The target was a cupin type-2 domain-containing protein from a Poribacteria bacterium, possibly one domain of a longer chain.

Target sequence: MTFGTVYINPGQANPRHMHPNCEEIIYILSGRCDHQLGDEWHALEAGMMLRIPRGVDHCARNTGWDAVRMIIAYSAPDRETIFYDD

Starting minibinder: QSALEQFKEQLVDFLKSNGYSEDEIEFFVKDKNEYGVYAAIIALLLSEEYIIMTLEEAKKLYGIEEEEDENSVTIKFNVKGKAFTFEIKKQ

Predicted structure:
């Protein structure tokens, strides 16, 4: 298991990607974002958690005025990441 | 010397290295639900059934309890009918 953090400035997003070898849990520490999970989009705010199943493409888009801060956890110590061109 | 305390220290060092302020870090480590947050993350990973929930929903669903005394912190939760107990001894 691996833990990390993510910081996204207002108006920014991380690239769409997926992890073929692990699941990911996100906990929103502060801010709000629109989070892609496959074909769905979910509005997340502080205090919410999202489970991203293995192999599901995702990205977080900060549509708010404040920075988004989150804890992330991976179910594996050696996370792989695959990015999408389109 | 607990695993959770060691993890929290690694997280603090990581946040500082990535440019987070003392106020942001202090908020994170002072949160009363610190153990509850990590317990909820672990429970959600083990459950495989739920995609989105609040911390309060996770605490209720998984029966997350935290007990602290002078010598230890005990964290309990339940996932898929299986009970877990994690005891962290203070130094």

The site lay mostly on target strands, including Met1 to Thr5, Ile25, Tyr27, Leu29, Gly47 to Arg51, Arg69 and Ile71, with loop residues such as Pro77 and Arg79. All structures and binding effects here were inferred by computation, not observed. Each round made replacements in the template, the best binder so far. The first template, the 91-residue starting design, could not be placed reliably on the target.

## Round 1

Phe7→Ile + Tyr20→Arg + Val37→Ala changed the first helix, a loop and the second helix, none with assignable contacts. The combination was predicted to be deleterious and was dropped. Its placement was also uncertain, leaving no structural explanation.

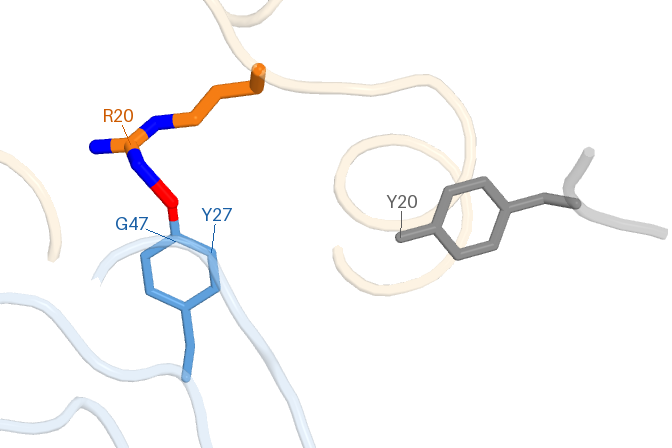
Tyr20→Arg near target Tyr27 and Gly47, with the old binder overlaid on the new pose (old side chain gray, new orange, target blue). The close-ups each come from a single predicted structure, whose polar contacts are dashed; the discussion ignores those that don't recur across predictions.

## Round 2

Phe28→Glu replaced an aromatic loop residue whose contacts were unknown. The variant outperformed the start in silico and became the template. A binding mode emerged, but Glu28 had no consistent partner in it, so direct contacts did not explain the gain.

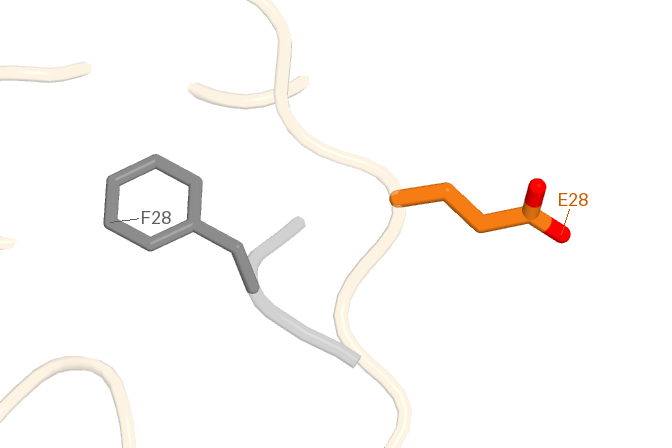
Phe28→Glu, with the old binder overlaid on the new pose and no target residue near enough to draw.

## Round 3

Ile51→Pro altered a loop residue whose backbone hydrogen-bonded to that of target Arg51. It was predicted to bind worse and was discarded. Proline still touched target Arg51, and binder Ile41 reached target Phe3, but the hydrogen bond disappeared. Proline lacks an amide hydrogen and restricts the backbone, which may explain the loss.

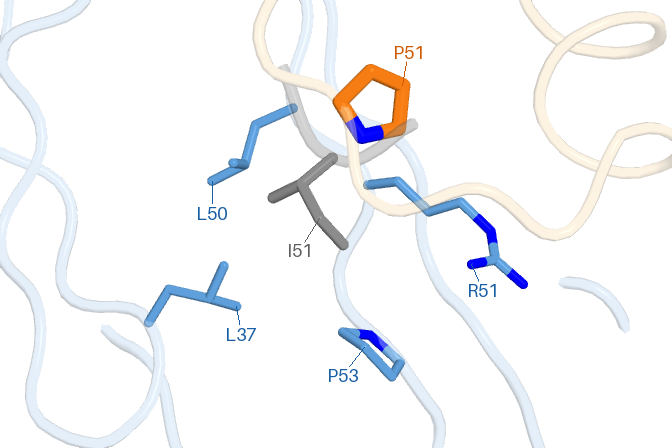
Ile51→Pro with target Leu37, Leu50, Arg51 and Pro53.

## Round 4

Tyr38→Leu removed a second-helix ring that rested against target Phe3 and Ile71. The result was expected to be a weaker binder and was not kept. It could no longer be placed reliably, suggesting that leucine could not substitute for the broad aromatic surface.

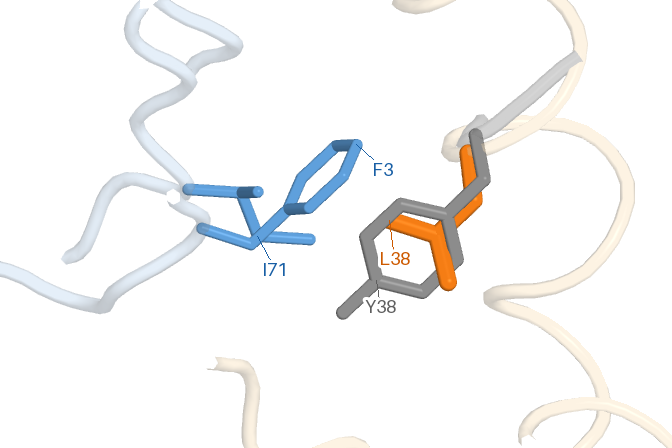
Tyr38→Leu with target Phe3 and Ile71.

## Round 5

Lys30→Leu + Glu34→Arg + Leu45→Met changed two loop residues without stable contacts and a helix residue touching target Ile25. The set was predicted to be beneficial and was carried forward.

Leu30 met target Phe3, Arg34 lay against target Leu29 and Ile71, and Met45 spread across target Met1, Ile25, Ala73, Tyr74 and Ser75. Binder Leu15 also reached target Phe3, while binder Glu26 touched target Thr2 and formed a backbone hydrogen bond with target Met1. Broader packing probably helped, although no single replacement could be credited.

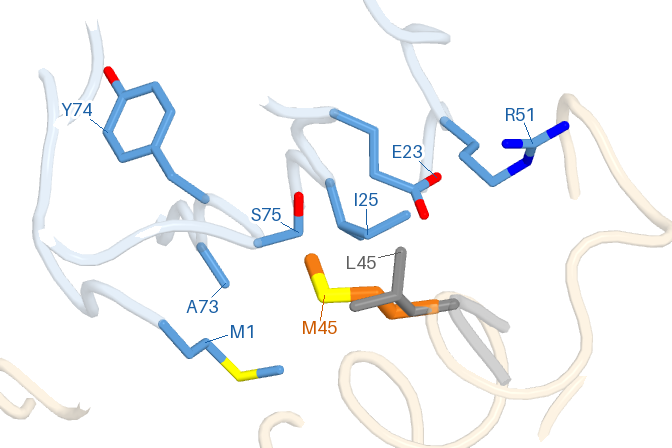
Leu45→Met with target Met1, Glu23, Ile25, Arg51, Ala73, Tyr74 and Ser75.

## Round 6

In Leu44→Ala + Glu49→Ile + Ile52→Leu, the old Leu44 had covered target Ile25 and Met49, Glu49 had no regular partner, and Ile52 had touched target His42, Leu44, Met48 and Leu50. The variant underperformed in silico and was dropped.

Ala44 and Ile49 made backbone hydrogen bonds to target Arg51, and Leu52 retained only target His42 and Leu50. Binder Asp31 gained a salt bridge with target Arg69, but contacts with target Gly4 and Pro77 went. Lost packing may have outweighed the polar gains.

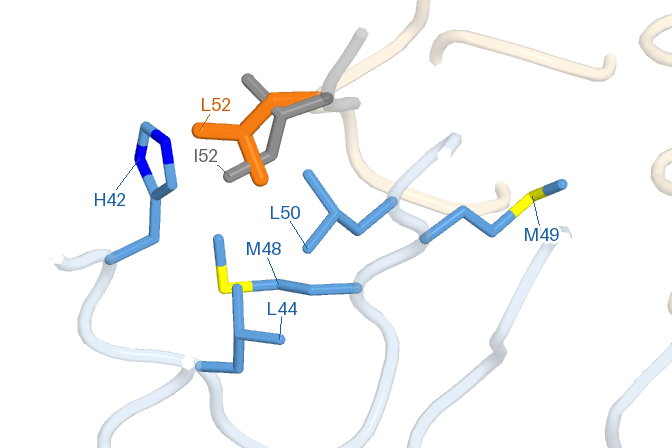
Ile52→Leu with target His42, Leu44, Met48, Met49 and Leu50.

## Round 7

Val37→Phe + Ala40→Phe + Ile41→Val reshaped the second helix, where Val37 had touched target Tyr27, Ala40 target Met49, and Ile41 target Ile25 and Met49. Predicted binding was far worse, and the template stayed. No dependable pose remained. Crowding by the rings, a gap left by valine, or both could have been responsible.

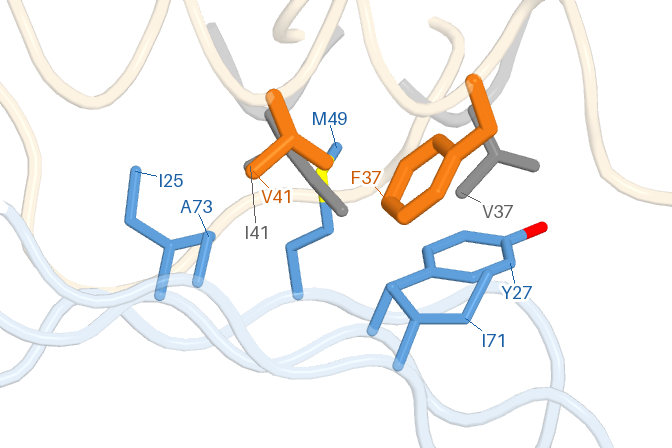
Ile41→Val and Val37→Phe with target Ile25, Tyr27, Met49, Ile71 and Ala73.

## Round 8

Ile51→Pro was tried in the current template, where isoleucine touched target Pro53 besides bonding to the backbone of target Arg51. It was predicted to be neutral and was not adopted. Proline only grazed target Met49, Leu50 and Arg51. However, binder Glu49 gained a backbone hydrogen bond to target Arg51 and binder Tyr50 met target Pro53, so neighbours may have compensated in a way unseen in round 3.

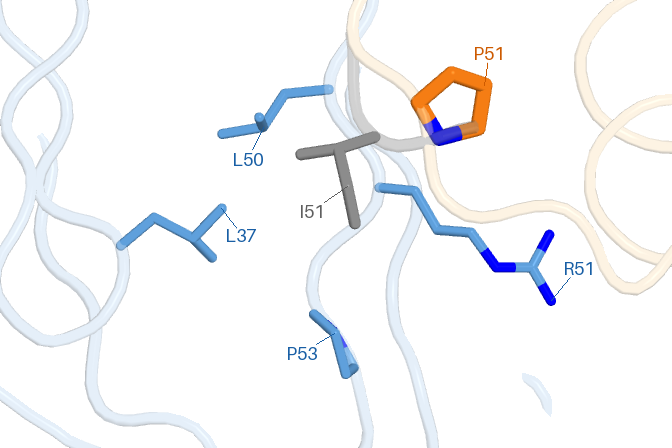
Ile51→Pro with target Leu37, Leu50, Arg51 and Pro53.

## Round 9

Tyr38→Met put a flexible chain in place of the ring spanning target Phe3 and Ile71. It was predicted to be deleterious and was rejected. Methionine held only target Phe3, and binder Glu26 and Glu28 lost their packing against target Thr2. As with leucine, hydrophobicity alone seemed insufficient.

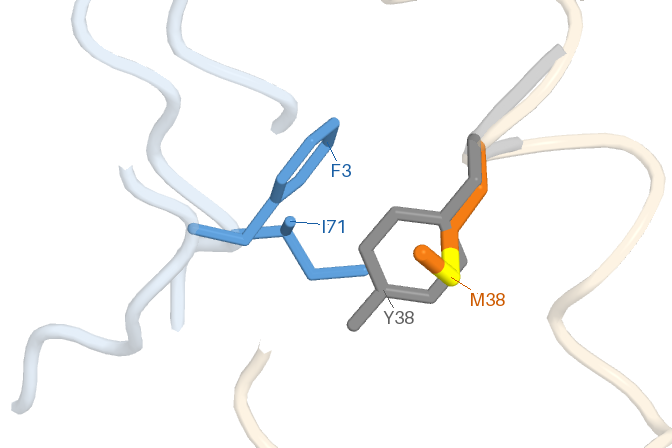
Tyr38→Met with target Phe3 and Ile71.

## Round 10

Tyr20→Phe + Tyr38→Arg + Leu44→Val changed residues touching, respectively, target Met1, target Phe3 and Ile71, and target Ile25 and Met49. This was expected to be a much weaker binder and was discarded. Phe20 lost its contact, Arg38 merely brushed target Phe3, and Val44 exchanged target Met49 for Arg51. Binder Leu15 and Glu26 also let go of target Phe3. Losing the Tyr38 ring plausibly contributed, but was not isolated here.

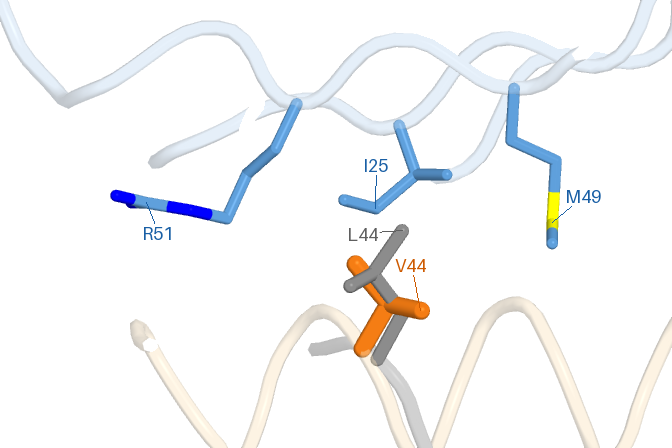
Leu44→Val with target Ile25, Met49 and Arg51.

## Round 11

Ile51→Val shortened the residue that touched target Pro53 and hydrogen-bonded to target Arg51. The predicted effect was neutral, leaving the template unchanged. Valine kept the backbone bond but not the proline contact, which apparently mattered little.

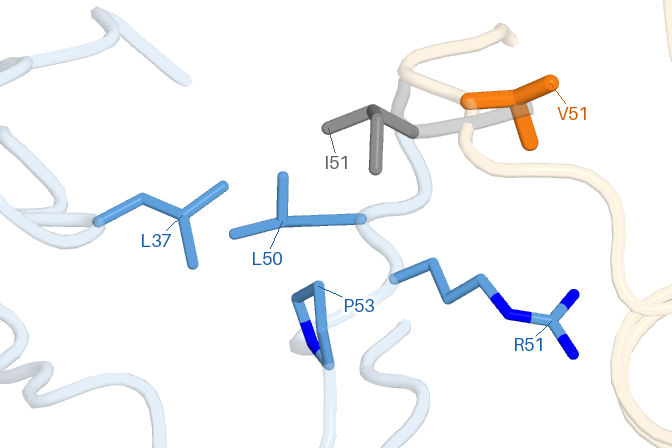
Ile51→Val with target Leu37, Leu50, Arg51 and Pro53.

## Round 12

Ile25→Lys put a charge on the binder's first strand, where isoleucine had lightly touched target Met1 and Pro77. The variant performed comparably in silico and was not retained. Lysine found no lasting partner. Binder Leu44 gained target Arg51, while binder Leu15, Glu24 and Glu26 lost interactions with target Met1, suggesting some slack at that end of the site.

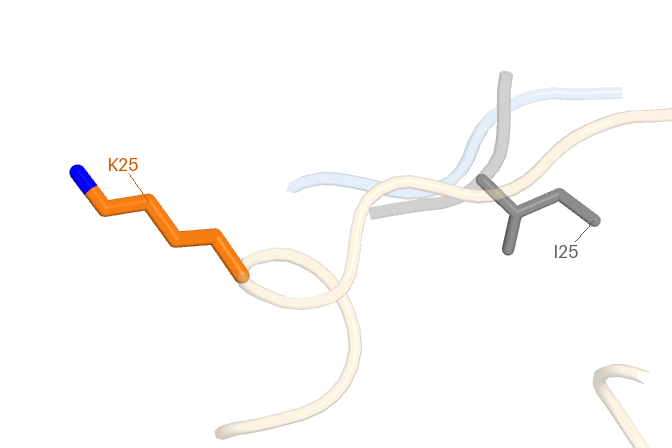
Ile25→Lys, with the old binder overlaid on the new pose and no target residue within drawing range.

## Round 13

Leu15→Arg replaced a first-helix residue lying against target Met1 and Phe3. It was predicted to bind about as well, and the template stayed. Arginine made no consistent contact, and the pose shifted. Binder Tyr20 and Glu26 lost interactions with the target's first strand, perhaps offset by binder Ile41 reaching target Tyr27 and binder Ile42 reaching target Met1.

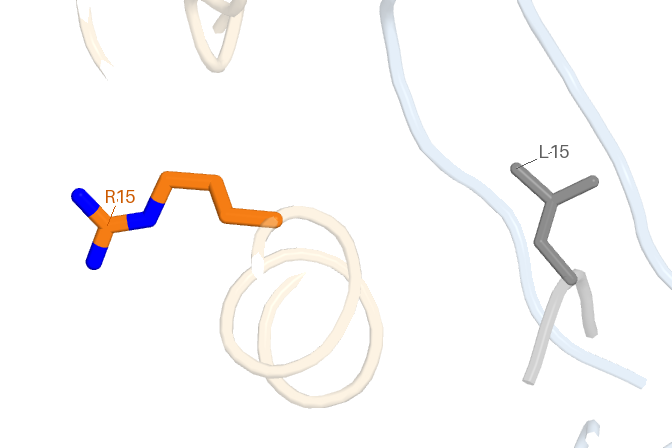
Leu15→Arg, with the old binder overlaid on the new pose and no target residue close enough to show.

## Round 14

Val29→Gly stripped the side chain from a loop residue that lay against target Gly4 and Thr5 and shared a backbone hydrogen bond with target Phe3. It was predicted to be strongly deleterious and was dropped. The binder's placement became uncertain. Glycine probably both removed packing and loosened the backbone that paired with the target strand.

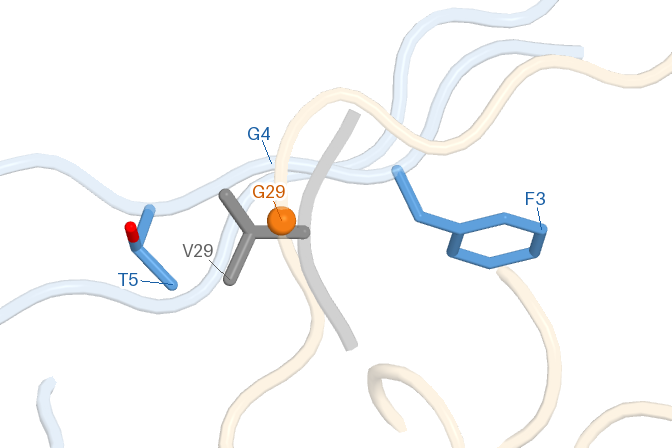
Val29→Gly with target Phe3, Gly4 and Thr5.

## Round 15

Ile52→Leu, now alone, changed the second-strand residue touching target His42, Leu44, Met48 and Leu50. The variant was expected to be a stronger binder and became the template. Leucine contacted only target Met48 and Leu50, so the gain was not explained by added contacts, though its shape may have fitted better. This suggested that round 6 had suffered from its other replacements.

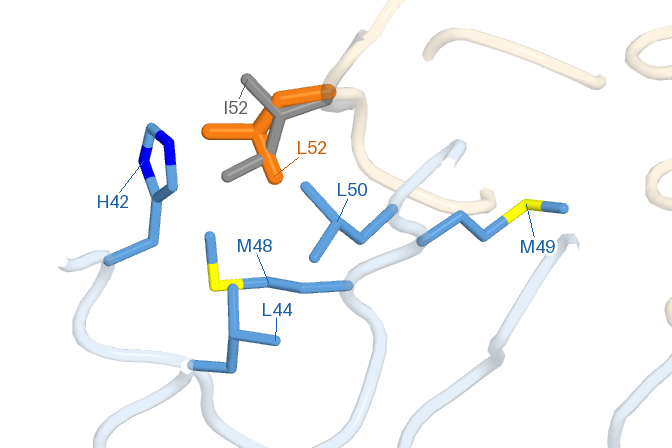
Ile52→Leu with target His42, Leu44, Met48, Met49 and Leu50.

## Round 16

Lys32→Ser shortened a loop residue with no persistent target contact. It underperformed in silico and was set aside. Serine had no partner either, and binder Ile51 lost target Pro53, a change that had been tolerated in round 11. The contacts left this result unexplained.

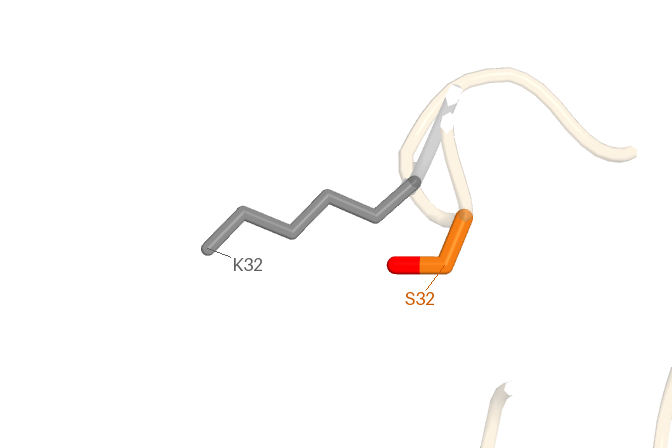
Lys32→Ser, with no target residue near enough to draw.

## Round 17

Asp31→Glu lengthened an acidic loop residue that had only skimmed target Leu29 and Ile71. It was predicted to bind better and was carried forward. Glutamate settled against target Thr5, Leu29 and Ile71 and formed a salt bridge with target Arg69. The extra methylene likely provided both packing surface and reach.

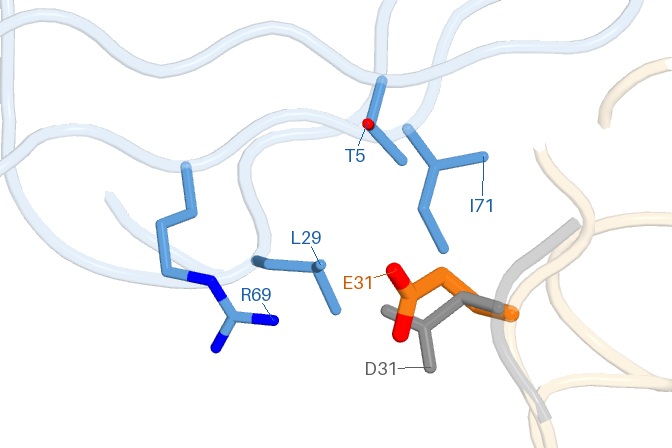
Asp31→Glu with target Thr5, Leu29, Arg69 and Ile71.

## Round 18

Ile41→Val trimmed a methyl group from a helix residue contacting target Ile25 and Ile71. The variant underperformed by a wide margin in silico and was rejected. Its pose could not be established, suggesting that this hydrophobic patch needed isoleucine's full length. This replacement alone might have accounted for round 7.

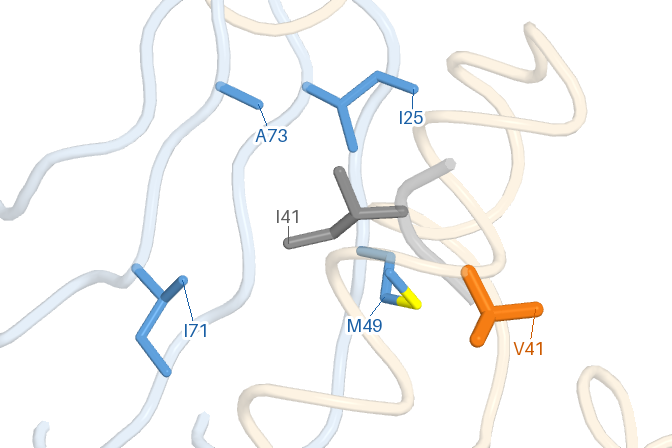
Ile41→Val with target Ile25, Met49, Ile71 and Ala73, the variant overlaid on the earlier design's pose.

## Round 19

Glu24→Phe + Arg34→Met + Leu44→Ala changed a residue backbone-bonded to target Met1, one touching target Leu29 and Ile71, and one covering target Ile25 and Met49. The set was predicted to be deleterious and was not kept. Phe24 preserved the bond and added target Pro77, but Met34 lost target Ile71, and Ala44 only grazed target Ile25, Met49 and Arg51. Thinner packing was a plausible cause.

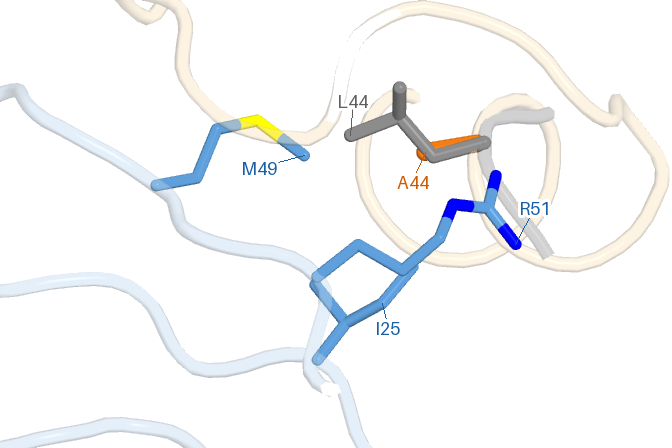
Leu44→Ala with target Ile25, Met49 and Arg51.

## What the predictions favored

The best design came from round 17 and carried Phe28→Glu + Lys30→Leu + Asp31→Glu + Glu34→Arg + Leu45→Met + Ile52→Leu. It was predicted to bind far better than the start, with a confidently modelled interface.

Final sequence: QSALEQFKEQLVDFLKSNGYSEDEIEFEVLEKNRYGVYAAIIALMLSEEYILMTLEEAKKLYGIEEEEDENSVTIKFNVKGKAFTFEIKKQ

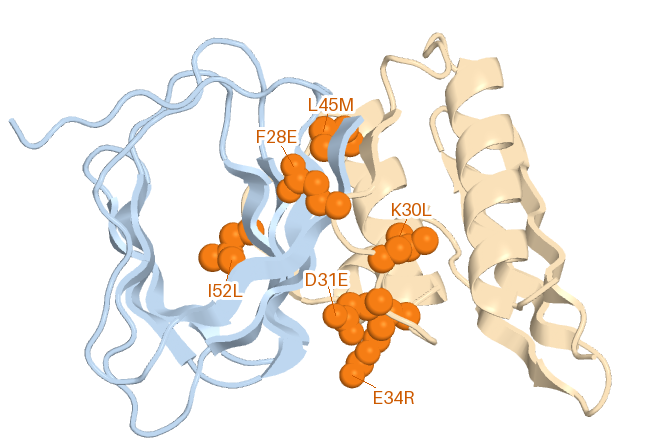
The final complex, with the target pale blue, the binder pale orange and side chains that differ from the start as orange spheres.

The predictions favored a binder that covered the target's hydrophobic strand face and paired with backbone on both sides. On one side, binder Glu24, Glu26, Glu28 and Val29 hydrogen-bonded to target Met1 or Phe3. On the other, binder Ile51, Met53 and Leu55 bonded to target Arg51, Met49 and Gly47, respectively.

Between them, the models preferred aromatic Tyr38 over target Phe3 and Ile71, and full-length Ile41 against target Ile25 and Ile71. Binder Leu44 and the long, flexible Met45 extended this cover, though neither was tested alone. Leucine suited binder position 52, beside target Met48 and Leu50. At the rim, glutamates at binder positions 31 and 28 formed salt bridges with target Arg69 and Arg79.

Binder positions 15, 25 and 51 tolerated some change. The predictions argued against glycine at 29, valine at 41, non-aromatic residues at 38 and serine at 32, and advised caution with proline at 51 or smaller side chains at 44.